# Editing a nanobody against an Asp23/Gls24 family protein

An isoleucine in one of the target's helices is the landmark of this site, where the CDR2 and CDR3 loops of the starting nanobody meet. The target is an Asp23/Gls24 family envelope stress response protein, or possibly one domain of it.

Target sequence: MSAKVTNQYGNIEIDNQVIAQVVYRAAMESYGLVGLAYKSKGIVELLKGENATKGVRVEEVEEDAIAIELYVIIQYGTNISTVANNIIDRVKYVVEKMTGVRVTRIDINVQGIRVK

Starting nanobody: QVQLVESGGGLVQAGGSLRLSCAASGRTSSIKVMGWFRQAPGKEREIVGAIFSSGRVTYYADSVRGRVTISRDYAQNTVYLQMNSLKPEDTAVYYCAAIVSDDITDLRSEGLYDYWGQGTQVTVSS

Computed backbone of the complex, before any changes:
Amino acid sequence: MSAKVTNQYGNIEIDNQVIAQVVYRAAMESYGLVGLAYKSKGIVELLKGENATKGVRVEEVEEDAIAIELYVIIQYGTNISTVANNIIDRVKYVVEKMTGVRVTRIDINVQGIRVK
Amino acid sequence: QVQLVESGGGLVQAGGSLRLSCAASGRTSSIKVMGWFRQAPGKEREIVGAIFSSGRVTYYADSVRGRVTISRDYAQNTVYLQMNSLKPEDTAVYYCAAIVSDDITDLRSEGLYDYWGQGTQVTVSS
Repeated sequence: MSAKVTNQYGNIEIDNQVIAQVVYRAAMESYGLVGLAYKSKGIVELLKGENATKGVRVEEVEEDAIAIELYVIIQYGTNISTVANNIIDRVKYVVEKMTGVRVTRIDINVQGIRVK
Repeated sequence: QVQLVESGGGLVQAGGSLRLSCAASGRTSSIKVMGWFRQAPGKEREIVGAIFSSGRVTYYADSVRGRVTISRDYAQNTVYLQMNSLKPEDTAVYYCAAIVSDDITDLRSEGLYDYWGQGTQVTVSS
């Protein structure tokens, strides 16, 4: 699946996996985020390396617009509202700046609250 | 200054589905988080999941992850717990709870929840 940005020179198609990488890198700059997570049969695992984008779900809502779901582990002792809002703001800004695709909604699914 | 009333409990067969409702009244604009807890016979009360007032942040306990969804109806100040693939071990009294403070450091901590409902019984037969 991909999102499109159309201009007078043609169409630019951006693969959802590329968007997911941008999302992952942007989210990981947020204080209080331990990492992205994937749930496998009742066990929540921190994602590493090439599998990190499994914690990002990108949904195309319009030709030039997406919605994002993030699956996160938050640092114990941090304010969850603050951490989540910072992730949302940073991801929206970076994705729209780097790709030109509109981000209509970001949902944060907290998978765990852990000491690193 | 917040009242919470659960409904939708009952008897359901294993593998079935059930939707619980939590209606909030009073100073509902002060609510930051709505959570669902459950207490099985002889066990400590435990979190099932929680949703922030924005509707954009959710948490689910490992024991129910993938089988439950929390959603909100802002027009009716109601939060829902949709439970699927129910198991006998899901048998419990289910409580709705609300956090009104801004210092939200652990959604699993009962001590952060300022208001509680009276509970609704869910019984899952094998």

All structures and outcomes here are computed rather than measured, and real binding may differ. Residues are numbered sequentially along each chain, not by an antibody scheme.

That isoleucine is target Ile80. At the outset, the binder's Phe52 and Leu107 lean on it, and binder Ile104 hydrogen-bonds to its backbone. CDR2 also pairs, backbone to backbone, with the target strand holding Ile108 and Val110. Each candidate edits the template, meaning the best nanobody so far.

## Thr105 to Ile

What happens when binder Thr105, in CDR3, becomes Ile?

Predicted binding is sharply reduced. The threonine only grazes target Gly77, Thr78, Ile80 and Ile113, yet with isoleucine the nanobody cannot be placed reliably. A purely hydrophobic side chain may be unsuited to the exposed backbone of this target loop.

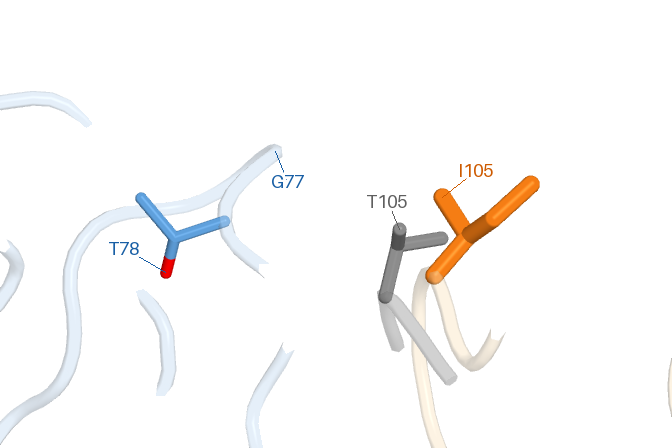
Thr105 to Ile, overlaid on the earlier pose near target Gly77 and Thr78, with the old side chain gray, the new one orange and target residues blue. Only one of the repeated predictions is pictured each time, with dashes for its possible hydrogen bonds; the text follows the consensus of the predictions, so the two can differ.

## Thr58 to Arg

How does Arg fare in place of Thr58 in CDR2?

It makes a better predicted binder, and this candidate becomes the template. The backbone hydrogen bonds to target Ile108 and Val110 persist, while threonine's hydrogen bond to target Asn109 disappears. These contacts alone do not explain the gain.

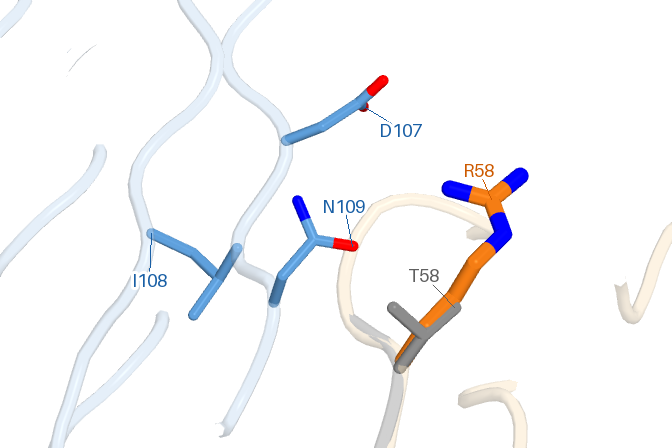
Thr58 to Arg beside target Asp107, Ile108 and Asn109.

## Arg58 to Thr, Thr105 to Gly, Leu107 to Ile

What if Arg58 returns to Thr while Thr105 becomes Gly and Leu107 becomes Ile?

The candidate is a much poorer predicted binder, with no dependable docking. In the template, Arg58 pairs with the target strand, Thr105 rests against target Gly77 and Leu107 against target Ile80. Glycine may loosen CDR3, but the three effects cannot be separated.

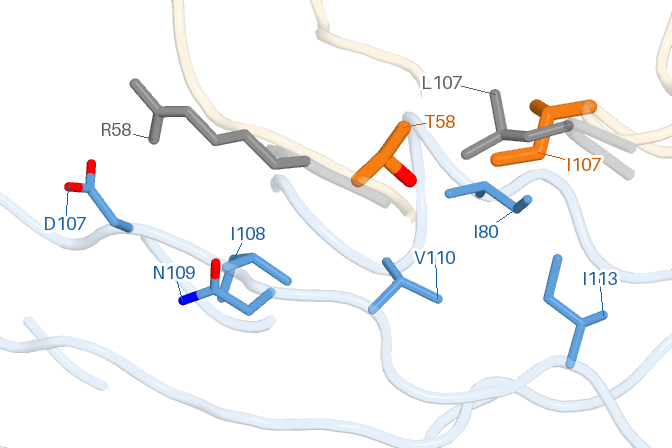
Arg58 to Thr and Leu107 to Ile, overlaid on the earlier pose near target Ile80, Asp107 and Asn109.

## Arg56 to Val

What does Val do in place of CDR2's Arg56?

It greatly reduces predicted binding. Arginine lies against target Ile88 and bonds through its backbone to target Ile108, whereas the valine variant has no convincing placement. A short, branched side chain probably cannot reach across the same surface.

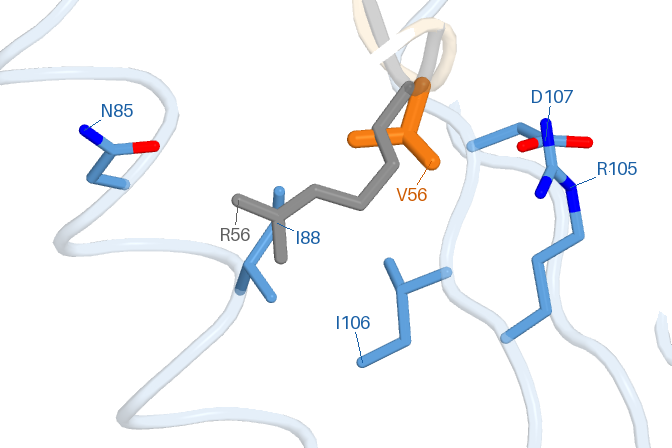
Arg56 to Val near target Asn85, Ile88 and Arg105.

## Arg56 to His, Arg58 to Thr, Thr105 to Arg

How do Arg56 to His, Arg58 to Thr and Thr105 to Arg work together?

Predicted binding is reduced by a wide margin, and the binding arrangement becomes uncertain. CDR2 gives up both arginines that pair with the target strand, while CDR3 gains one beside target Gly77. No single edit can be blamed.

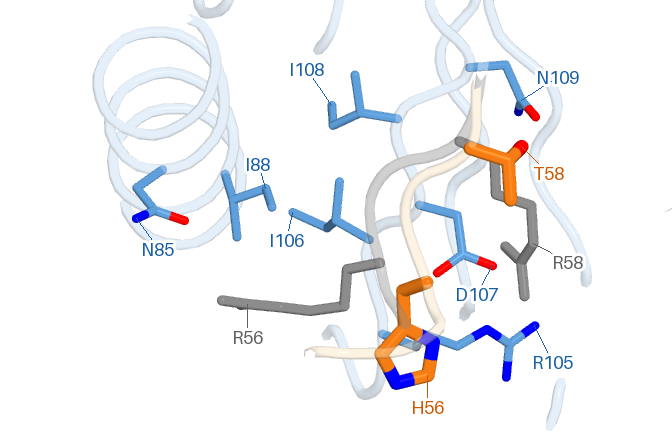
Arg56 to His and Arg58 to Thr, overlaid on the earlier pose near target Ile88, Asp107 and Ile108.

## Val57 to Met, Leu107 to Trp

What comes of enlarging Val57 to Met and Leu107 to Trp?

The result is a far poorer predicted binder that settles into no trustworthy position. Val57 nestles against target Ala84 and Ile108, and Leu107 against target Ile80. Both replacements are hydrophobic too, so crowding at either spot is a plausible cause.

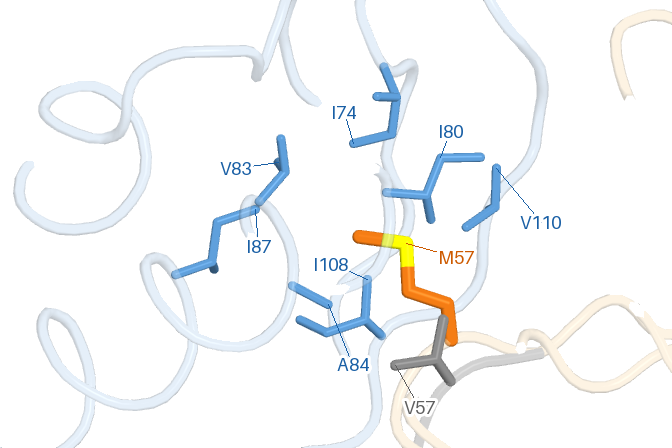
Val57 to Met among target Ile80, Ala84, Ile108 and Val110.

## Thr105 to Arg, Asp106 to Glu

What follows from changing Thr105 to Arg and Asp106 to Glu in CDR3?

Predicted binding is improved, and both edits enter the template. Arg105 keeps threonine's contact with target Gly77 and adds a hydrogen bond to its backbone. Asp106 sits against target Tyr76, whereas Glu106 only skims Tyr76, Ile80 and Ile113. The new bond may help, though neither edit is tested alone.

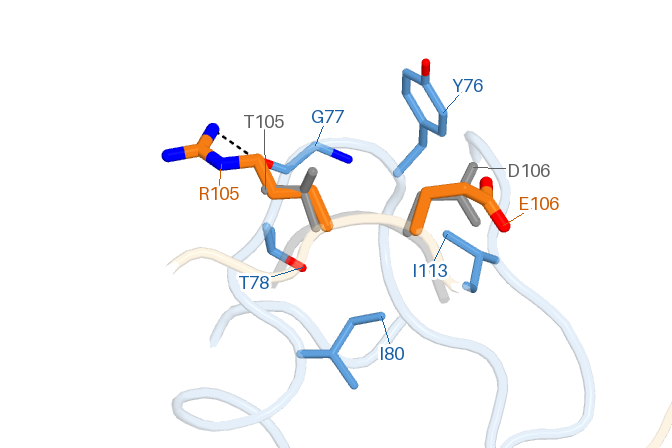
Thr105 to Arg and Asp106 to Glu near target Tyr76, Gly77 and Thr78.

## Phe52 to Tyr, Arg105 to Gln, Arg108 to Ile

Where do Phe52 to Tyr, Arg105 to Gln and Arg108 to Ile leave the nanobody?

They leave it a much poorer predicted binder, without a reliable fit. The edits add a hydroxyl to the ring touching target Ile80, replace the arginine bonded to target Gly77, and remove another that brushes target Ile113. Any of these could contribute.

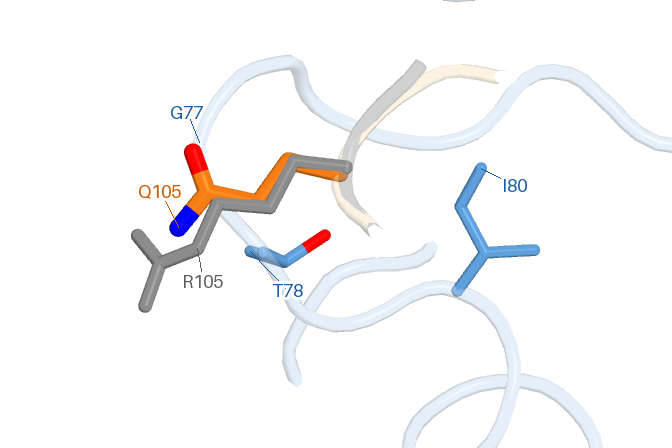
Arg105 to Gln beside target Gly77, Thr78 and Ile80.

## Asp102 to Pro

What is the effect of Pro in place of Asp102 in CDR3?

Predicted binding is reduced. The backbone hydrogen bond to target Asn79 survives, but framework Arg65 loses its packing against target Gln111 and its bond to that residue's backbone. Proline's rigid ring may shift how the nanobody sits.

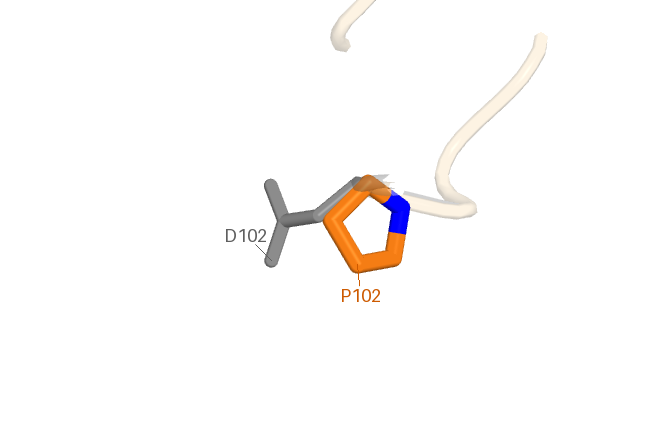
Asp102 to Pro, with no target residue close enough to be drawn.

## Val57 to Thr

How does the nanobody respond when Val57 becomes Thr?

Its predicted binding is heavily reduced, and its position on the target is unresolved. Threonine has nearly valine's shape but swaps a methyl for a hydroxyl. The likely cost is burying that polar group against target Ala84 and Ile108, whose side chains cannot hydrogen-bond to it.

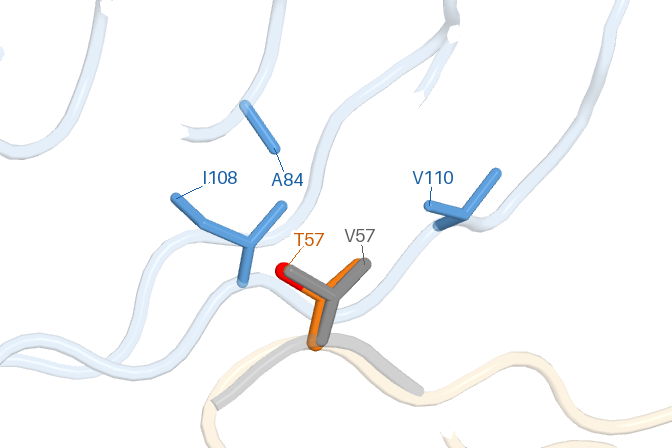
Val57 to Thr, overlaid on the earlier pose near target Ala84, Ile108 and Val110.

## Arg56 to His, Val57 to Ile, Glu106 to Asp

What do Arg56 to His, Val57 to Ile and Glu106 to Asp add up to?

Together they give a poorer predicted binder. His56 keeps the backbone pairing and hydrogen-bonds to target Arg105 and Asp107, but gives up target Ile88. Ile57 touches target Ser81 and Ala84, losing Ile108, and Asp106 stays as peripheral as glutamate. The added hydrogen bonds perhaps fail to repay the lost hydrophobic contact.

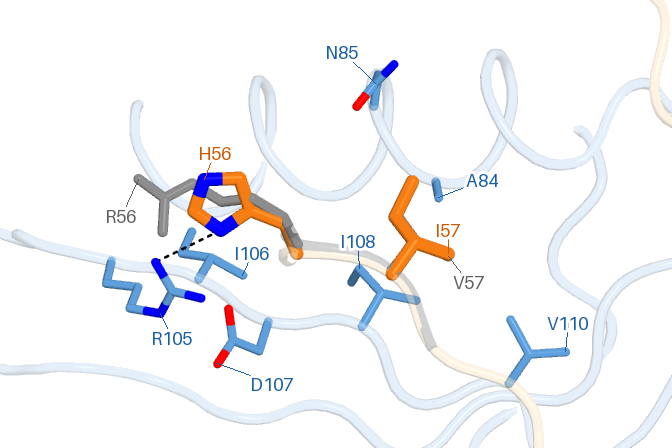
Arg56 to His and Val57 to Ile near target Ala84, Arg105, Asp107 and Ile108.

## Tyr59 to Pro, Glu106 to Ile

What happens with Tyr59 changed to Pro and Glu106 to Ile?

Predicted binding is severely reduced, and no credible complex emerges. Tyr59 rests on target Val110, while Glu106 hardly meets the target. Proline could distort the paired stretch of CDR2, though the loss of charge in CDR3 may also matter.

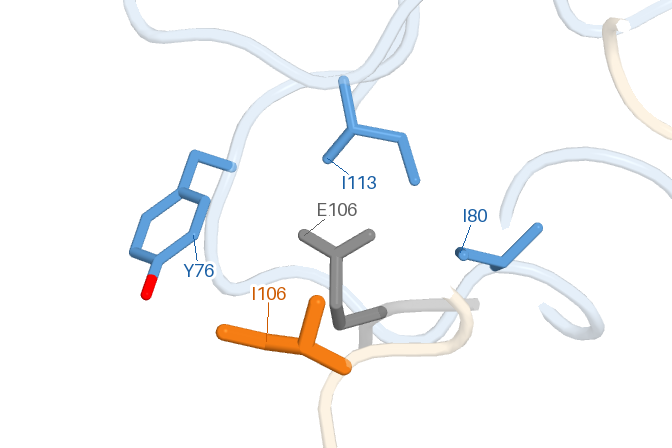
Glu106 to Ile, overlaid on the earlier pose near target Tyr76, Ile80 and Ile113.

## Val57 to Ile, Tyr59 to Leu, Ile104 to Val

How does a candidate with Val57 to Ile, Tyr59 to Leu and Ile104 to Val compare?

It is a better predicted binder and takes over as the template. Ile57 keeps target Ala84 and Ile108 and adds Ser81. Leu59 inherits the contact with target Val110, and Val104 the backbone bond to target Ile80. Hydrophobic fit may be better, but no edit earns individual credit. Binder Arg65 loosens its hold on target Gln111, as it does with Pro102, so that loss need not be decisive.

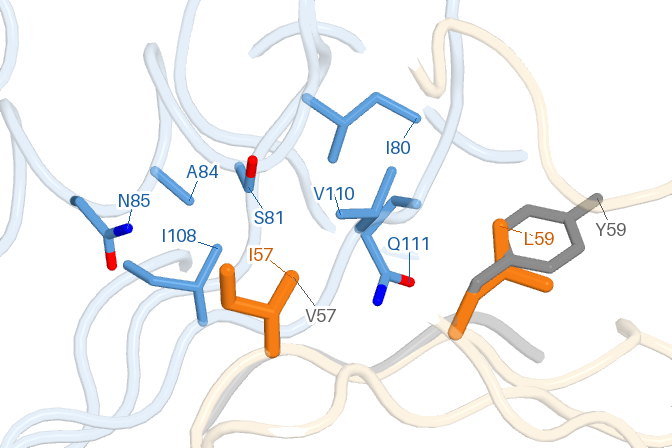
Val57 to Ile and Tyr59 to Leu near target Ser81, Ala84, Ile108 and Val110.

## Phe52 to Tyr, Asp102 to Ser

What results from pairing Phe52 to Tyr with Asp102 to Ser?

A far poorer predicted binder results, with its docking in doubt. Phe52 covers target Ile80 and Ser81, and Asp102 bonds through its backbone to target Asn79. Both Tyr52 candidates fare badly, which hints at an unwelcome hydroxyl, but each carries other edits.

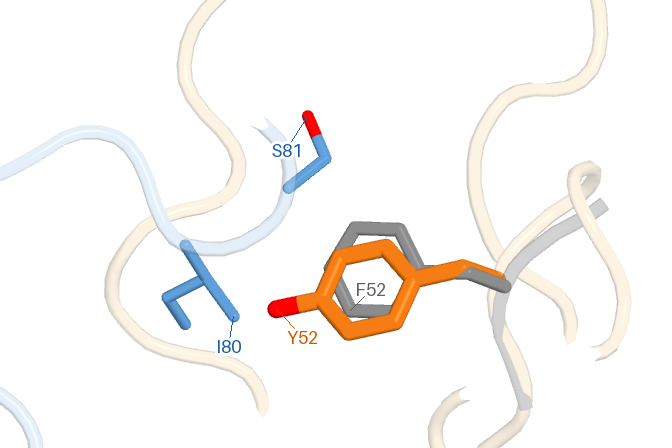
Phe52 to Tyr, overlaid on the earlier pose beside target Ile80 and Ser81.

## Asp102 to Thr, Arg105 to Ile, Glu106 to Tyr

How does CDR3 take to Asp102 to Thr, Arg105 to Ile and Glu106 to Tyr?

Predicted binding is strongly reduced, and the nanobody finds no secure placement. Three charges vanish from the loop facing target Gly77, Thr78 and Asn79. Isoleucine cannot make arginine's side-chain hydrogen bond and is unfavorable on its own in an earlier template, making it a reasonable suspect.

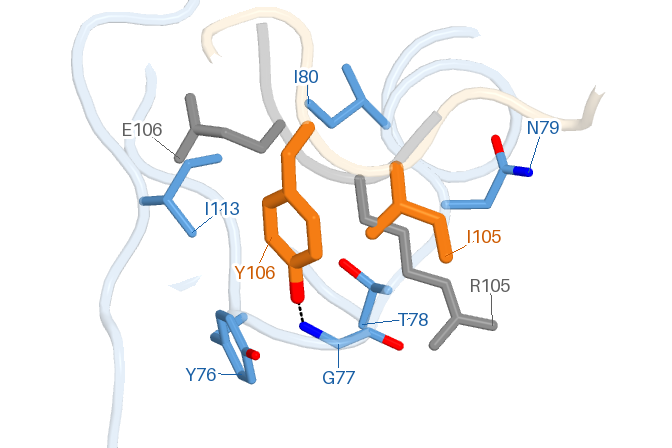
Arg105 to Ile and Glu106 to Tyr near target Tyr76, Gly77 and Thr78.

## Arg58 to Phe, Asp103 to Glu, Arg108 to Lys

What do Arg58 to Phe, Asp103 to Glu and Arg108 to Lys change?

They reduce predicted binding. In this template, Arg58 forms a salt bridge with target Asp107, despite the like charge of target Arg105 nearby. Phe58 keeps the backbone pairing but merely leans on Asp107. Glu103 loses aspartate's hydrogen bond to target Asn79, and Lys108 drifts from target Ile113. Binder Arg65 and Arg105 also lose packing against target Lys39 and Thr78, respectively. The missing polar bonds are a plausible cause.

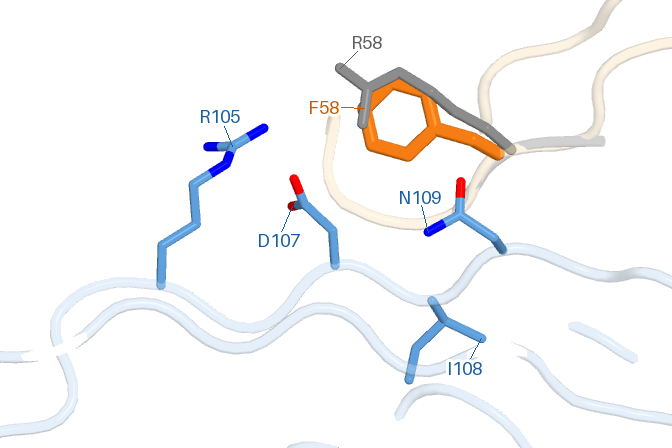
Arg58 to Phe near target Arg105, Asp107 and Asn109.

## Arg108 to Leu

What happens when CDR3's Arg108 alone becomes Leu?

Predicted binding is greatly reduced. Arginine only brushes target Ile113 and leucine makes no lasting contact, so the interface does not explain so large a drop. The arginine might instead support the shape of CDR3.

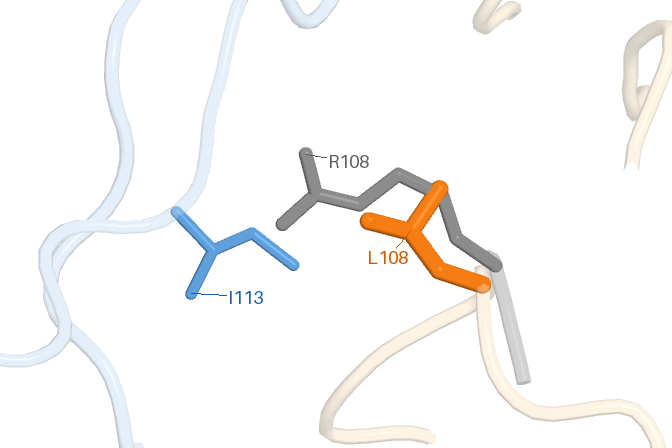
Arg108 to Leu near target Ile113.

## Ile57 to Val

What if Ile57 goes back to Val?

Predicted binding is essentially unchanged, and the template keeps isoleucine. Valine lets go of target Ser81 but still meets Ala84 and Ile108. This suggests that the earlier three-edit gain owes more to Leu59, Val104 or both.

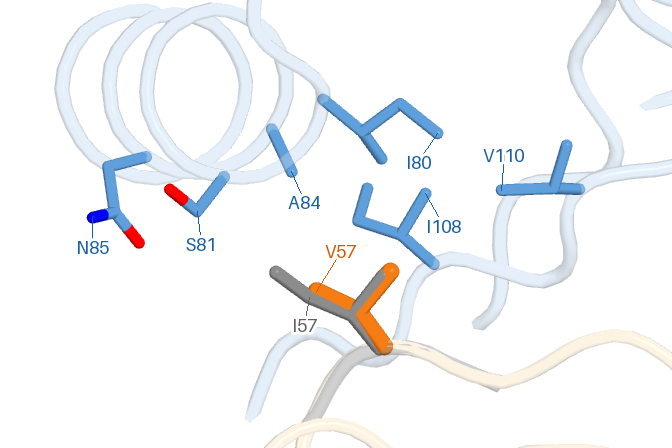
Ile57 to Val near target Ser81, Ala84 and Ile108.

## What this target wants from a binder

The best design carries Val57 to Ile, Thr58 to Arg, Tyr59 to Leu, Ile104 to Val, Thr105 to Arg and Asp106 to Glu. It is a far better predicted binder than the start, with a confidently modelled interface.

Final nanobody: QVQLVESGGGLVQAGGSLRLSCAASGRTSSIKVMGWFRQAPGKEREIVGAIFSSGRIRLYADSVRGRVTISRDYAQNTVYLQMNSLKPEDTAVYYCAAIVSDDVRELRSEGLYDYWGQGTQVTVSS

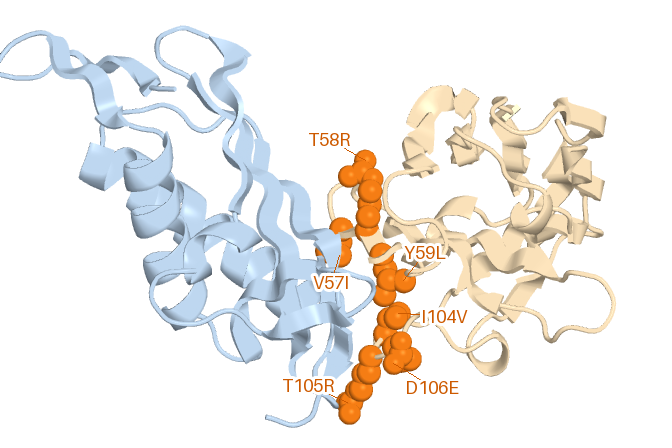
The final complex, with the target pale blue, the binder pale orange and side chains that differ from the start as orange spheres.

The predictions favor a CDR2 that pairs with the backbone of target Ile108 and Val110. Along it, they favor Arg56 reaching target Ile88, Val or Ile at 57 against target Ala84, Arg58 beside target Asp107, and a hydrophobic residue such as Leu59 on target Val110.

Around target Ile80, the favored binder keeps hydrophobic Phe52 and Leu107 and the backbone bond from Val104. Target Gly77 and Asn79 suit polar partners, supplied by binder Arg105, Asp103 and the backbone of Asp102. In the framework, Asp62 forms a salt bridge with target Lys39, though it is never edited.

Single edits argue against Val at binder position 56, Thr at 57, Pro at 102, Ile at 105 and Leu at 108, even though that last position scarcely meets the target. Tyr52, Met57, Pro59 and Trp107 are also suspect, but only on the evidence of combined edits.